The target is a phosphohistidine phosphatase from Cytophagaceae.

Target sequence: MLDLILIRHAHAGPHIEPDFDRKLSSRGEIEAQQAAQVLKYSNHNPGLWLVSSAIRSHQTADILLESNSNLLLDRKNDPKWYEASGSLYQNYLELESCTTIYLVAHNPSISYLASYLSNTNIFMEPGNIVHLQWNKLDSWKEITKASASVNYHFYGK

Starting nanobody, numbered sequentially along its chain: QVQLQESGGGLVQAGGSLRLSCAASGSLGGILSTGWYRQAPGKEREFVATINRDGDTSYADSVKGRFTISRDNAKNTVYLQMNSLKPEDTAVYYCAVLRRSRGTIDPSDVYWGQGTQVTVSS

Modelled complex:
Amino acid sequence: MLDLILIRHAHAGPHIEPDFDRKLSSRGEIEAQQAAQVLKYSNHNPGLWLVSSAIRSHQTADILLESNSNLLLDRKNDPKWYEASGSLYQNYLELESCTTIYLVAHNPSISYLASYLSNTNIFMEPGNIVHLQWNKLDSWKEITKASASVNYHFYGK
Amino acid sequence: QVQLQESGGGLVQAGGSLRLSCAASGSLGGILSTGWYRQAPGKEREFVATINRDGDTSYADSVKGRFTISRDNAKNTVYLQMNSLKPEDTAVYYCAVLRRSRGTIDPSDVYWGQGTQVTVSS
């Protein structure tokens, strides 16, 4: 069984230079707190947290983990999730062995990945969560187009 | 710094029970969760159970229904009640605390105890 919890970072403030340092807005902080409640009551297993090094993604993950630290087995912060394509996201996942992964990253790549793996039209707004499941797979190297079921999509507000 | 002292390990026959304790002292502000990990000879350290600040718990599949994690906030102590023990549960058990000091929450904020041996004979 594989579980992939896709999380788009929450709403960020106005553009700054460098964009990499752009922080969550006040709205984004509220969105991340709401997403944290969804994780808290969704009965998830602990797993590997893969977090983009963009500041807004770190902040989103920190807010989620403040009340969900029991879901953290390990965390890898990496800039490769920033601006990588959705197909590169999949390639990076295939390197991992942990069967439960939380990915905190960016559009358009995260929405593309969710749609590709589930074969459904998924658009992730800031702070959205999509839970993809594979009941019959034990390796991320085996994931393919239309192979996942969508357990839920939290749309936020 | 956080200091952790594990106790309650020992030798027990299969089907038996043990209760591990993890007493925390030192700088206790900012503790987000406390967990138990184990390492058998020749194997990597593996997750067993955690409890977060709100009392939410998580368990490894191999121990669900047999092990229970709990916390006594007055004593700053976390317990692991281990029932229906199997020889496969034989390992050194480590207490670990995730403490947020500043910045991001990540594994470098984890403080480890020295471990306590659990041996389950057949």
């Amino acid at each position: 069984m594989l579980d992939l919890i896709l999380i788009r970072h929450a709403h960020a403030g106005p553009h700054i230079e460098p964009d990499f340092d752009r922080k969550l807005s006040s709205r984004g902080e509220i969105e991340a707190q709401q997403a944290a409640q969804v994780l808290k009551y969704s009965n998830h297993n602990p797993g590997l947290w893969l977090v983009s090094s963009a500041i807004r993604s770190h902040q989103t993950a920190d807010i989620l983990l403040e009340s969900n630290s029991n879901l953290l087995l390990d965390r890898k912060n990496d800039p490769k999730w920033y601006e990588a394509s959705g197909s590169l996201y999949q390639n990076y996942l295939e390197l991992e062995s942990c069967t439960t992964i939380y990915l905190v990253a960016h559009n358009p790549s995260i929405s593309y990945l969710a749609s590709y793996l589930s074969n459904t039209n998924i658009f992730m707004e800031p702070g959205n969560i999509v839970h993809l499941q594979w009941n019959k797979l034990d390796s991320w190297k085996e994931i393919t187009k239309a192979s996942a079921s969508v357990n839920y999509h939290f749309y936020g507000k | 710094q956080v200091q952790l002292q594990e106790s309650g390990g020992g030798l027990v026959q299969a089907g038996g029970s043990l209760r591990l304790s993890c007493a925390a002292s030192g700088s206790l502000g900012g503790i987000l969760s406390t967990g138990w990990y184990r390492q058998a000879p020749g194997k990597e350290r593996e997750f067993v159970a955690t409890i977060n600040r709100d009392g939410d718990t998580s368990y490894a599949d191999s121990v669900k229904g047999r092990f229970t994690i709990s916390r006594d906030n007055a004593k700053n102590t976390v317990y692991l009640q281990m029932n229906s023990l199997k020889p496969e549960d034989t390992a050194v058990y480590y207490c670990a605390v995730l403490r947020r000091s500043r910045g991001t929450i990540d594994p470098s904020d984890v403080y480890w105890g020295q471990g306590t041996q659990v041996t389950v004979s057949s």

The structures here are computed rather than measured, so every effect on binding is a prediction.

The first design, N52D/D54S, is expected to reduce affinity sharply. In the starting nanobody's CDR2, N52 hydrogen-bonds to target N70 and the backbone of target S67, while D54 forms a salt bridge with target K40. The variant has no reliable binding pose, but the chemistry suggests two costs: aspartate lacks asparagine's side-chain hydrogen-bond donor, and serine has no charge to pair with lysine. The starting sequence remains the parent, the design on which changes are made.

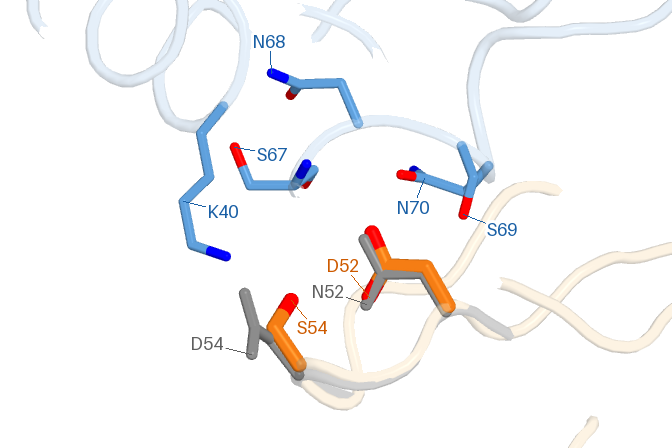
N52D/D54S is overlaid on the parent's pose near target K40, S67, N68, S69 and N70, with old side chains gray, new ones orange and target residues blue. Throughout, dashed lines are the polar contacts of just the one model drawn; the description keeps to bonds found in a majority of the models.

L32Y/G103K is also expected to reduce affinity greatly. L32 in CDR1 bonds to target S69 through its backbone, and G103 in CDR3 only grazes target D62. Tyrosine could in principle keep that bond, so the trouble may be added bulk or the loss of glycine's flexibility. The modeled complex is too uncertain to say.

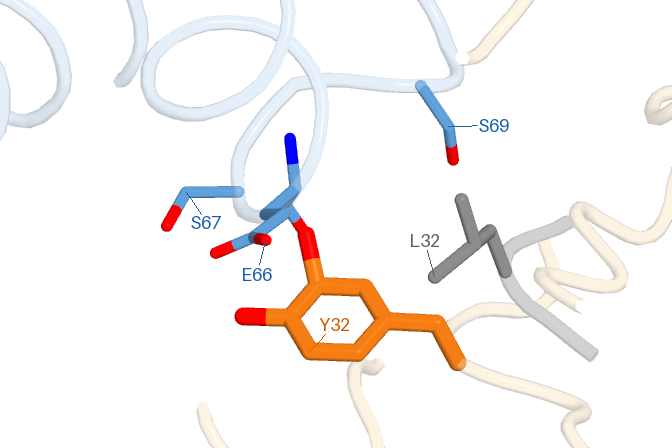
L32Y is shown with target E66, S67 and S69.

T57A/S101R is expected to enhance affinity. The contacts do not explain why: position 57 in CDR2 brushes target N70 both before and after, and neither serine nor arginine at 101 in CDR3 holds a steady contact. Both changes are carried into the new parent.

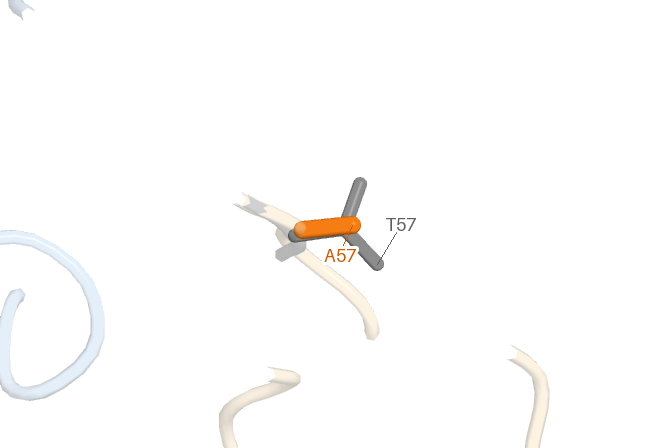
T57A is shown with no target residue near enough to draw.

With S58W/T104K, affinity is expected to fall steeply. The parent's S58, in CDR2, lies against target P46 and N70 and hydrogen-bonds to both the backbone and side chain of N70. Tryptophan probably cannot fit where that small hydroxyl does. In CDR3, T104 lightly touches target H58, D62 and R75, and with no dependable pose for the variant, a cost from lysine there cannot be excluded.

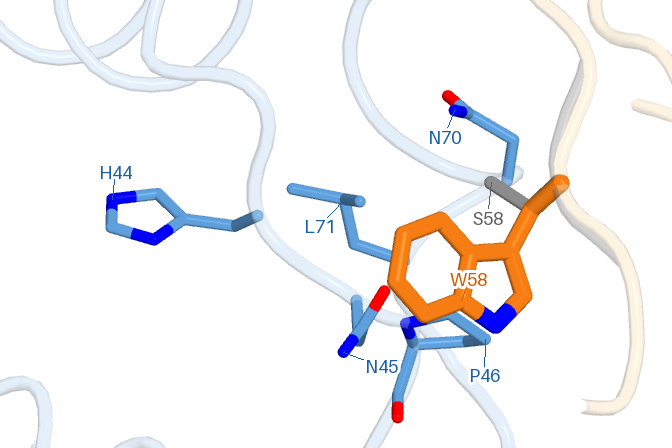
S58W is overlaid on the parent's pose beside target H44, N45, P46, N70 and L71.

A large reduction in affinity is expected from N52H/I105E. In CDR3, I105 hydrogen-bonds through its backbone to target D62 and R75 and rests against D62 and L65 on a target helix. Glutamate would put a charge beside both an acid and a hydrophobic side chain. Histidine at 52 may also miss asparagine's bonds to target S67 and N70. Both explanations are inferences, since the variant cannot be placed with confidence.

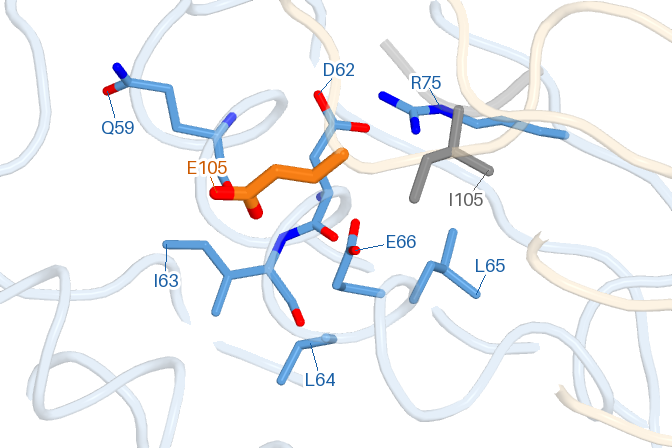
I105E is overlaid on the parent's pose among target Q59, D62, I63, L64, L65, E66 and R75.

N52D/R102G is expected to reduce affinity severely, and it yields no convincing complex. R102 in CDR3 has no lasting target contact, so suspicion falls on N52 and its bonds to target S67 and N70. Aspartate has nearly the same shape as asparagine, but it cannot normally donate a hydrogen bond to a backbone carbonyl.

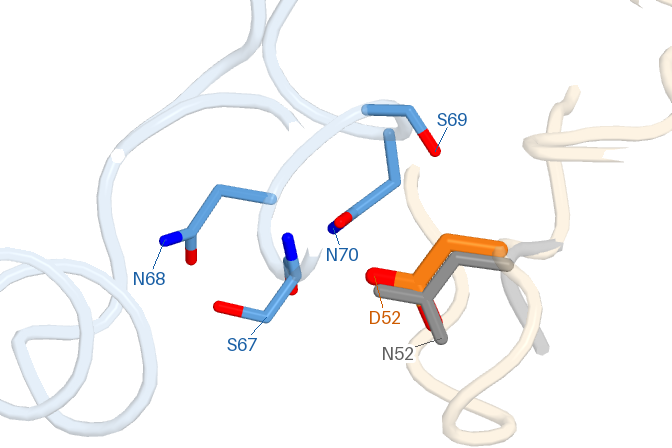
N52D is overlaid on the parent's pose next to target S67, N68, S69 and N70.

For A57M/R100H, the expectation is much lower affinity. Methionine at 57 skims target N70 just as alanine does. The clearer difference is in CDR3, where R100's salt bridge with target E66 gives way to a faint touch from histidine. Being shorter and mostly uncharged, histidine is a poor partner for glutamate, which plausibly accounts for the loss.

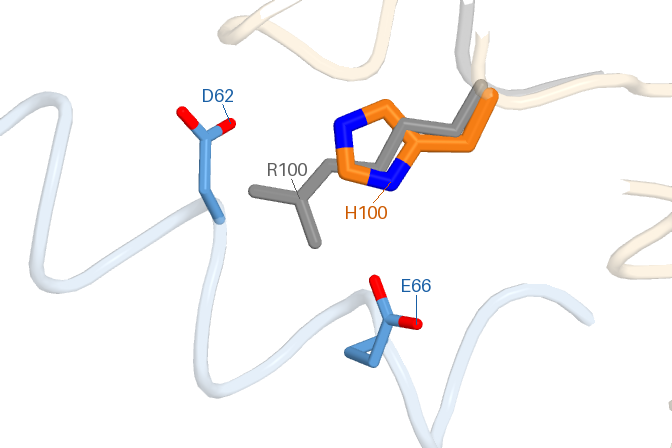
R100H is shown with target D62 and E66.

S33G/R100Y is likewise expected to reduce affinity by a wide margin. In the parent, S33 of CDR1 sits against target S69, and R100 pairs with target E66. The variant's pose is unresolved, but glycine removes a side chain and may loosen CDR1, while tyrosine offers size without the positive charge.

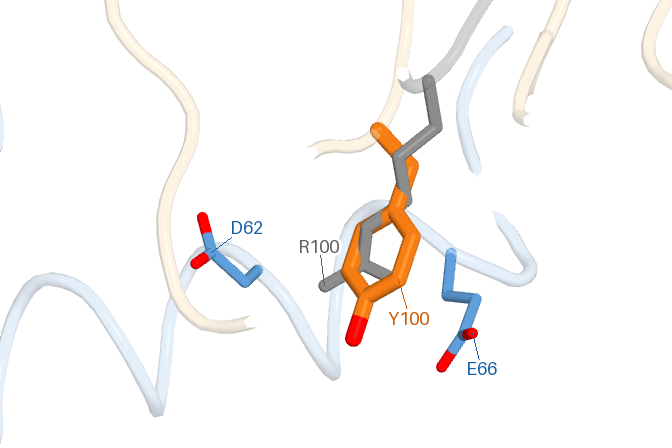
R100Y is shown beside target D62 and E66.

The pair S58D/T104I is expected to cut affinity substantially, leaving no trustworthy pose. Aspartate is fairly small, yet it cannot both donate and accept hydrogen bonds as the S58 hydroxyl can beside target N70, so size may be only part of the requirement. Isoleucine at 104 also removes a hydroxyl near the charged target residues D62 and R75.

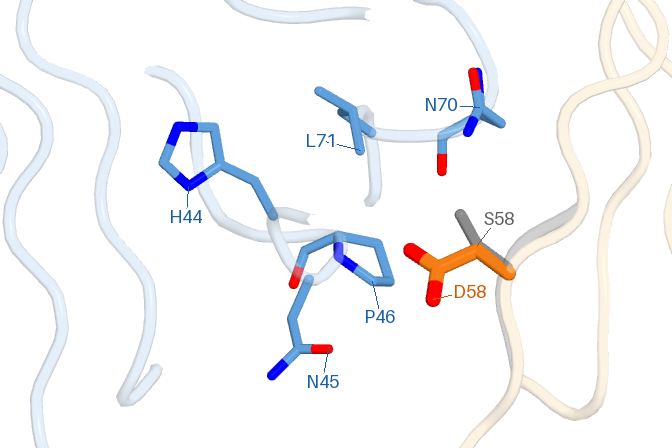
S58D is overlaid on the parent's pose near target H44, N45, P46, N70 and L71.

L28T/T34M, both in CDR1, is expected to enhance affinity. Neither position makes steady contact with the target before or after, and the backbone bond from binder L32 to target S69 is actually lost. An effect on the loop's shape is possible, but the contacts offer no explanation. This design becomes the parent, retaining T57A/S101R.

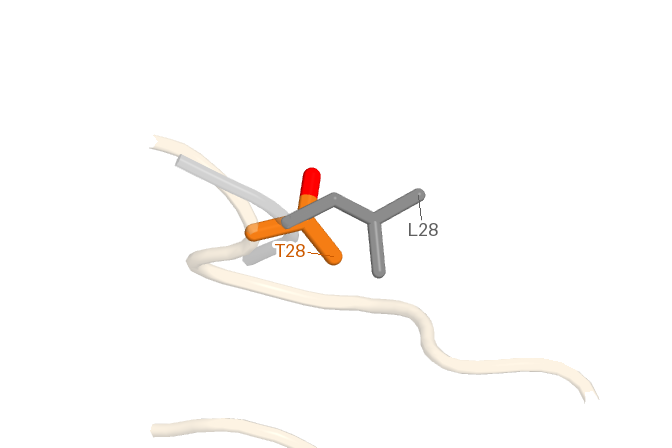
L28T is shown with no target residue within drawing distance.

A57V/I105L is expected to reduce affinity markedly, and its binding mode is uncertain. A57 has only a glancing contact with target N70, whereas I105 fits against target D62 and L65. Leucine is similarly hydrophobic but branches one carbon farther out, which might upset that fit and the neighboring backbone bonds. Valine at 57 could contribute too.

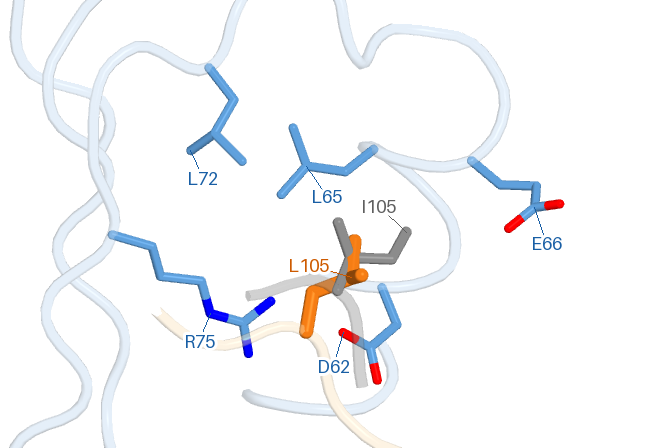
I105L is shown with target D62, L65, E66, L72 and R75.

Much weaker affinity is also expected for L32Y/I105V, which finds no credible pose. Valine keeps isoleucine's branching but is a carbon shorter, so it may leave a gap against target L65. Binder L32 now only brushes target E66 and S69, but tyrosine there has already appeared in one unfavorable design, and either change could be responsible.

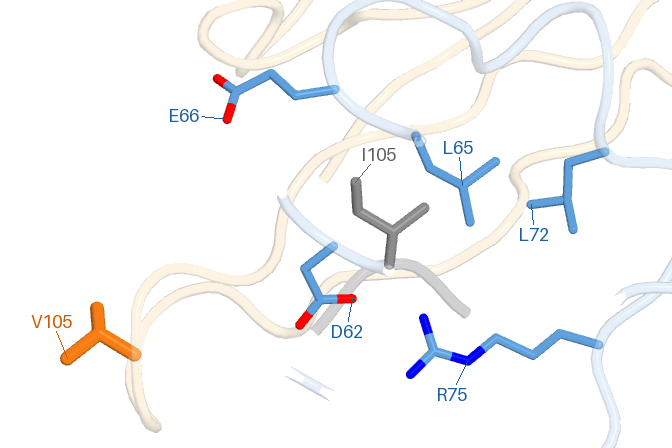
I105V is overlaid on the parent's pose with target D62, L65, E66, L72 and R75.

S58M/P107E is expected to reduce affinity heavily. Methionine lacks the hydroxyl that S58 offers target N70. P107 in CDR3 rests on D74 and R75 of a target strand, and glutamate would give up proline's rigidity while bringing a negative charge near D74. No reliable structure emerges to separate these possibilities.

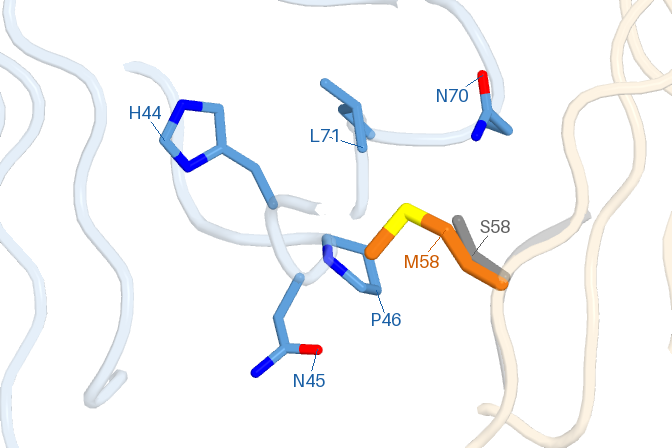
S58M is overlaid on the parent's pose alongside target H44, N45, P46, N70 and L71.

R100Y/G103E brings a large expected drop in affinity and no well-defined complex. Tyrosine again removes the charge that pairs with target E66. Glutamate replaces a glycine at the edge of target D62, so both changes make CDR3 less positive, which probably suits this acidic stretch of helix poorly.

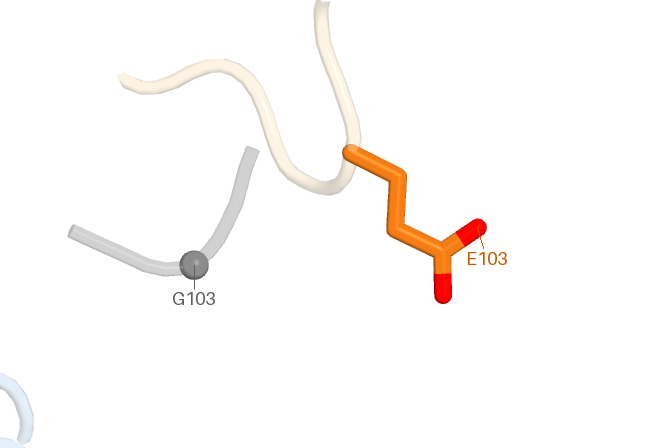
G103E is overlaid on the parent's pose, with no target residue close enough to draw.

L32Q/P107N is expected to reduce affinity strongly, with the nanobody's placement left in doubt. L32 has little direct contact to lose at target E66 and S69, while P107 lies against target D74 and R75. Asparagine is neutral, so if position 107 lies behind this result and the glutamate one, the missing proline ring is a better common explanation than charge.

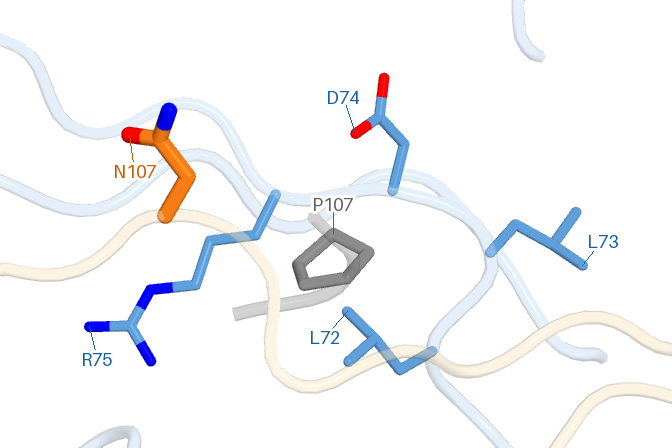
P107N is overlaid on the parent's pose beside target L72, L73, D74 and R75.

Affinity is expected to be far lower with D56T/T104K, which cannot be positioned reliably. D56 in CDR2 presses against target K40 and, like binder D54, forms a salt bridge with it. Neutral threonine cannot supply that pairing. Lysine at 104 replaces a threonine that just reaches target D62 and R75, and the arginine might repel it.

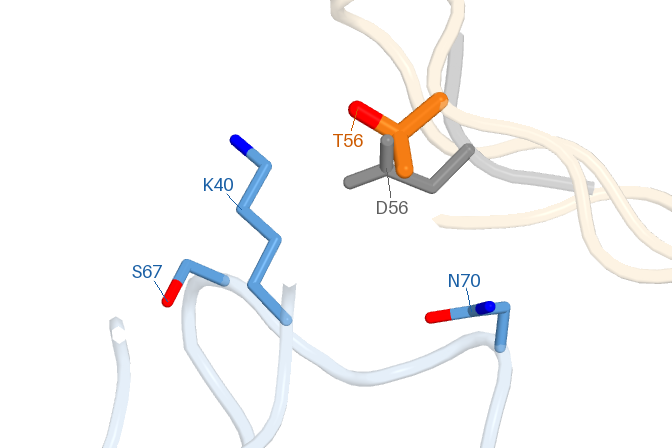
D56T is shown with target K40, S67 and N70.

L32H/T104A is expected to reduce affinity greatly and gives no settled pose. The parent's contacts do little to explain this, since L32 only skims target E66 and S69, and T104 does the same at target D62 and R75. One or both may help shape the binding loops, so light contact does not guarantee that a position is free to change.

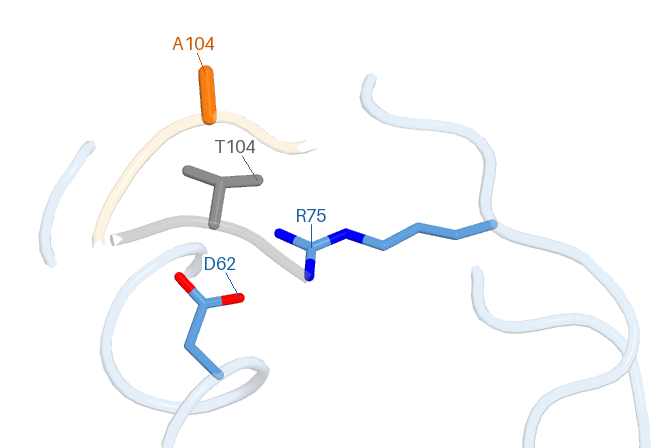
T104A is overlaid on the parent's pose near target D62 and R75.

R102G/V110R, both in CDR3, is expected to enhance affinity greatly. V110 has no steady target contact, but arginine there hydrogen-bonds to the backbone of target L72 and L73. Its long side chain, tipped with donors, suits the exposed carbonyls of a loop. The backbone bond from binder L32 to target S69 also returns. Position 102 holds no steady contact in either form, making R110 the likelier contributor, though glycine may help the loop adjust. Both changes are kept.

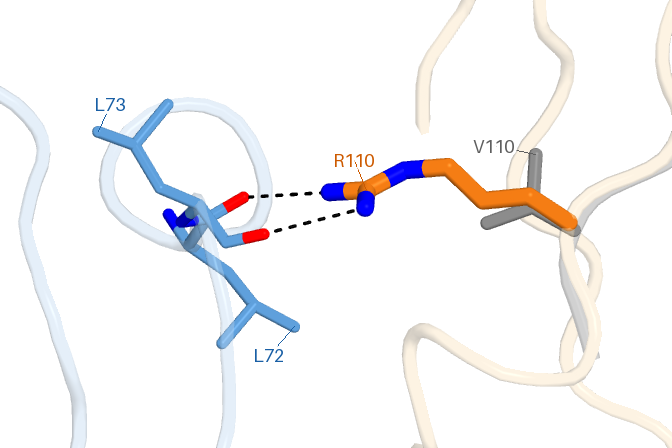
V110R is shown with target L72 and L73.

This design is the best of the series, with much higher predicted affinity than the start and a confidently modeled interface. It carries L28T/T34M/T57A/S101R/R102G/V110R.

Final sequence: QVQLQESGGGLVQAGGSLRLSCAASGSTGGILSMGWYRQAPGKEREFVATINRDGDASYADSVKGRFTISRDNAKNTVYLQMNSLKPEDTAVYYCAVLRRRGGTIDPSDRYWGQGTQVTVSS

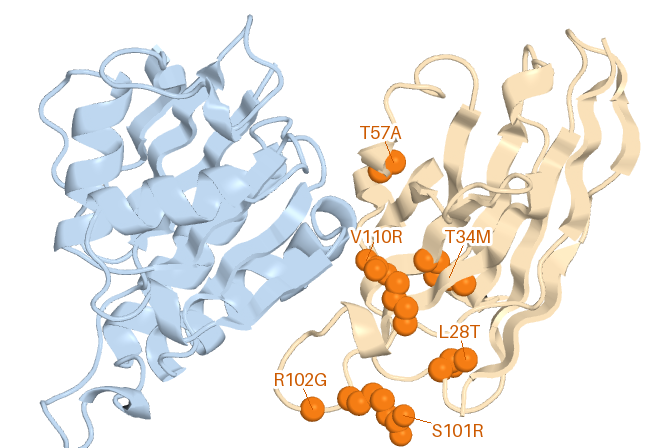
The whole final complex is shown with the target pale blue, the binder pale orange and the side chains that differ from the start as orange spheres.

Against this target, the predictions favor a CDR2 with compact hydrogen-bonding side chains, N52 and S58, around target N70, and acidic D54 and D56 beside target K40. Target E66 is met by binder R53 and R100. In CDR3, they favor isoleucine at 105 against target D62 and L65, proline at 107 against target L72, D74 and R75, and a long donor such as arginine at 110 for the backbone of target L72 and L73. The framework contributes F47 against target P46 and L73, and K64 bonded to target N45, although these two and R53 were never varied.

Because the changes come in pairs, single-position preferences remain inferences. The predictions argue against removing the paired charges, putting bulkier or acidic residues at 52 or 58, replacing the proline at 107, or making even conservative swaps at 105. They also suggest caution at the binder's L32, G103 and T104. What they favor is keeping the central contacts intact while varying positions that have little or no contact with the target, especially where a longer side chain can reach exposed target backbone.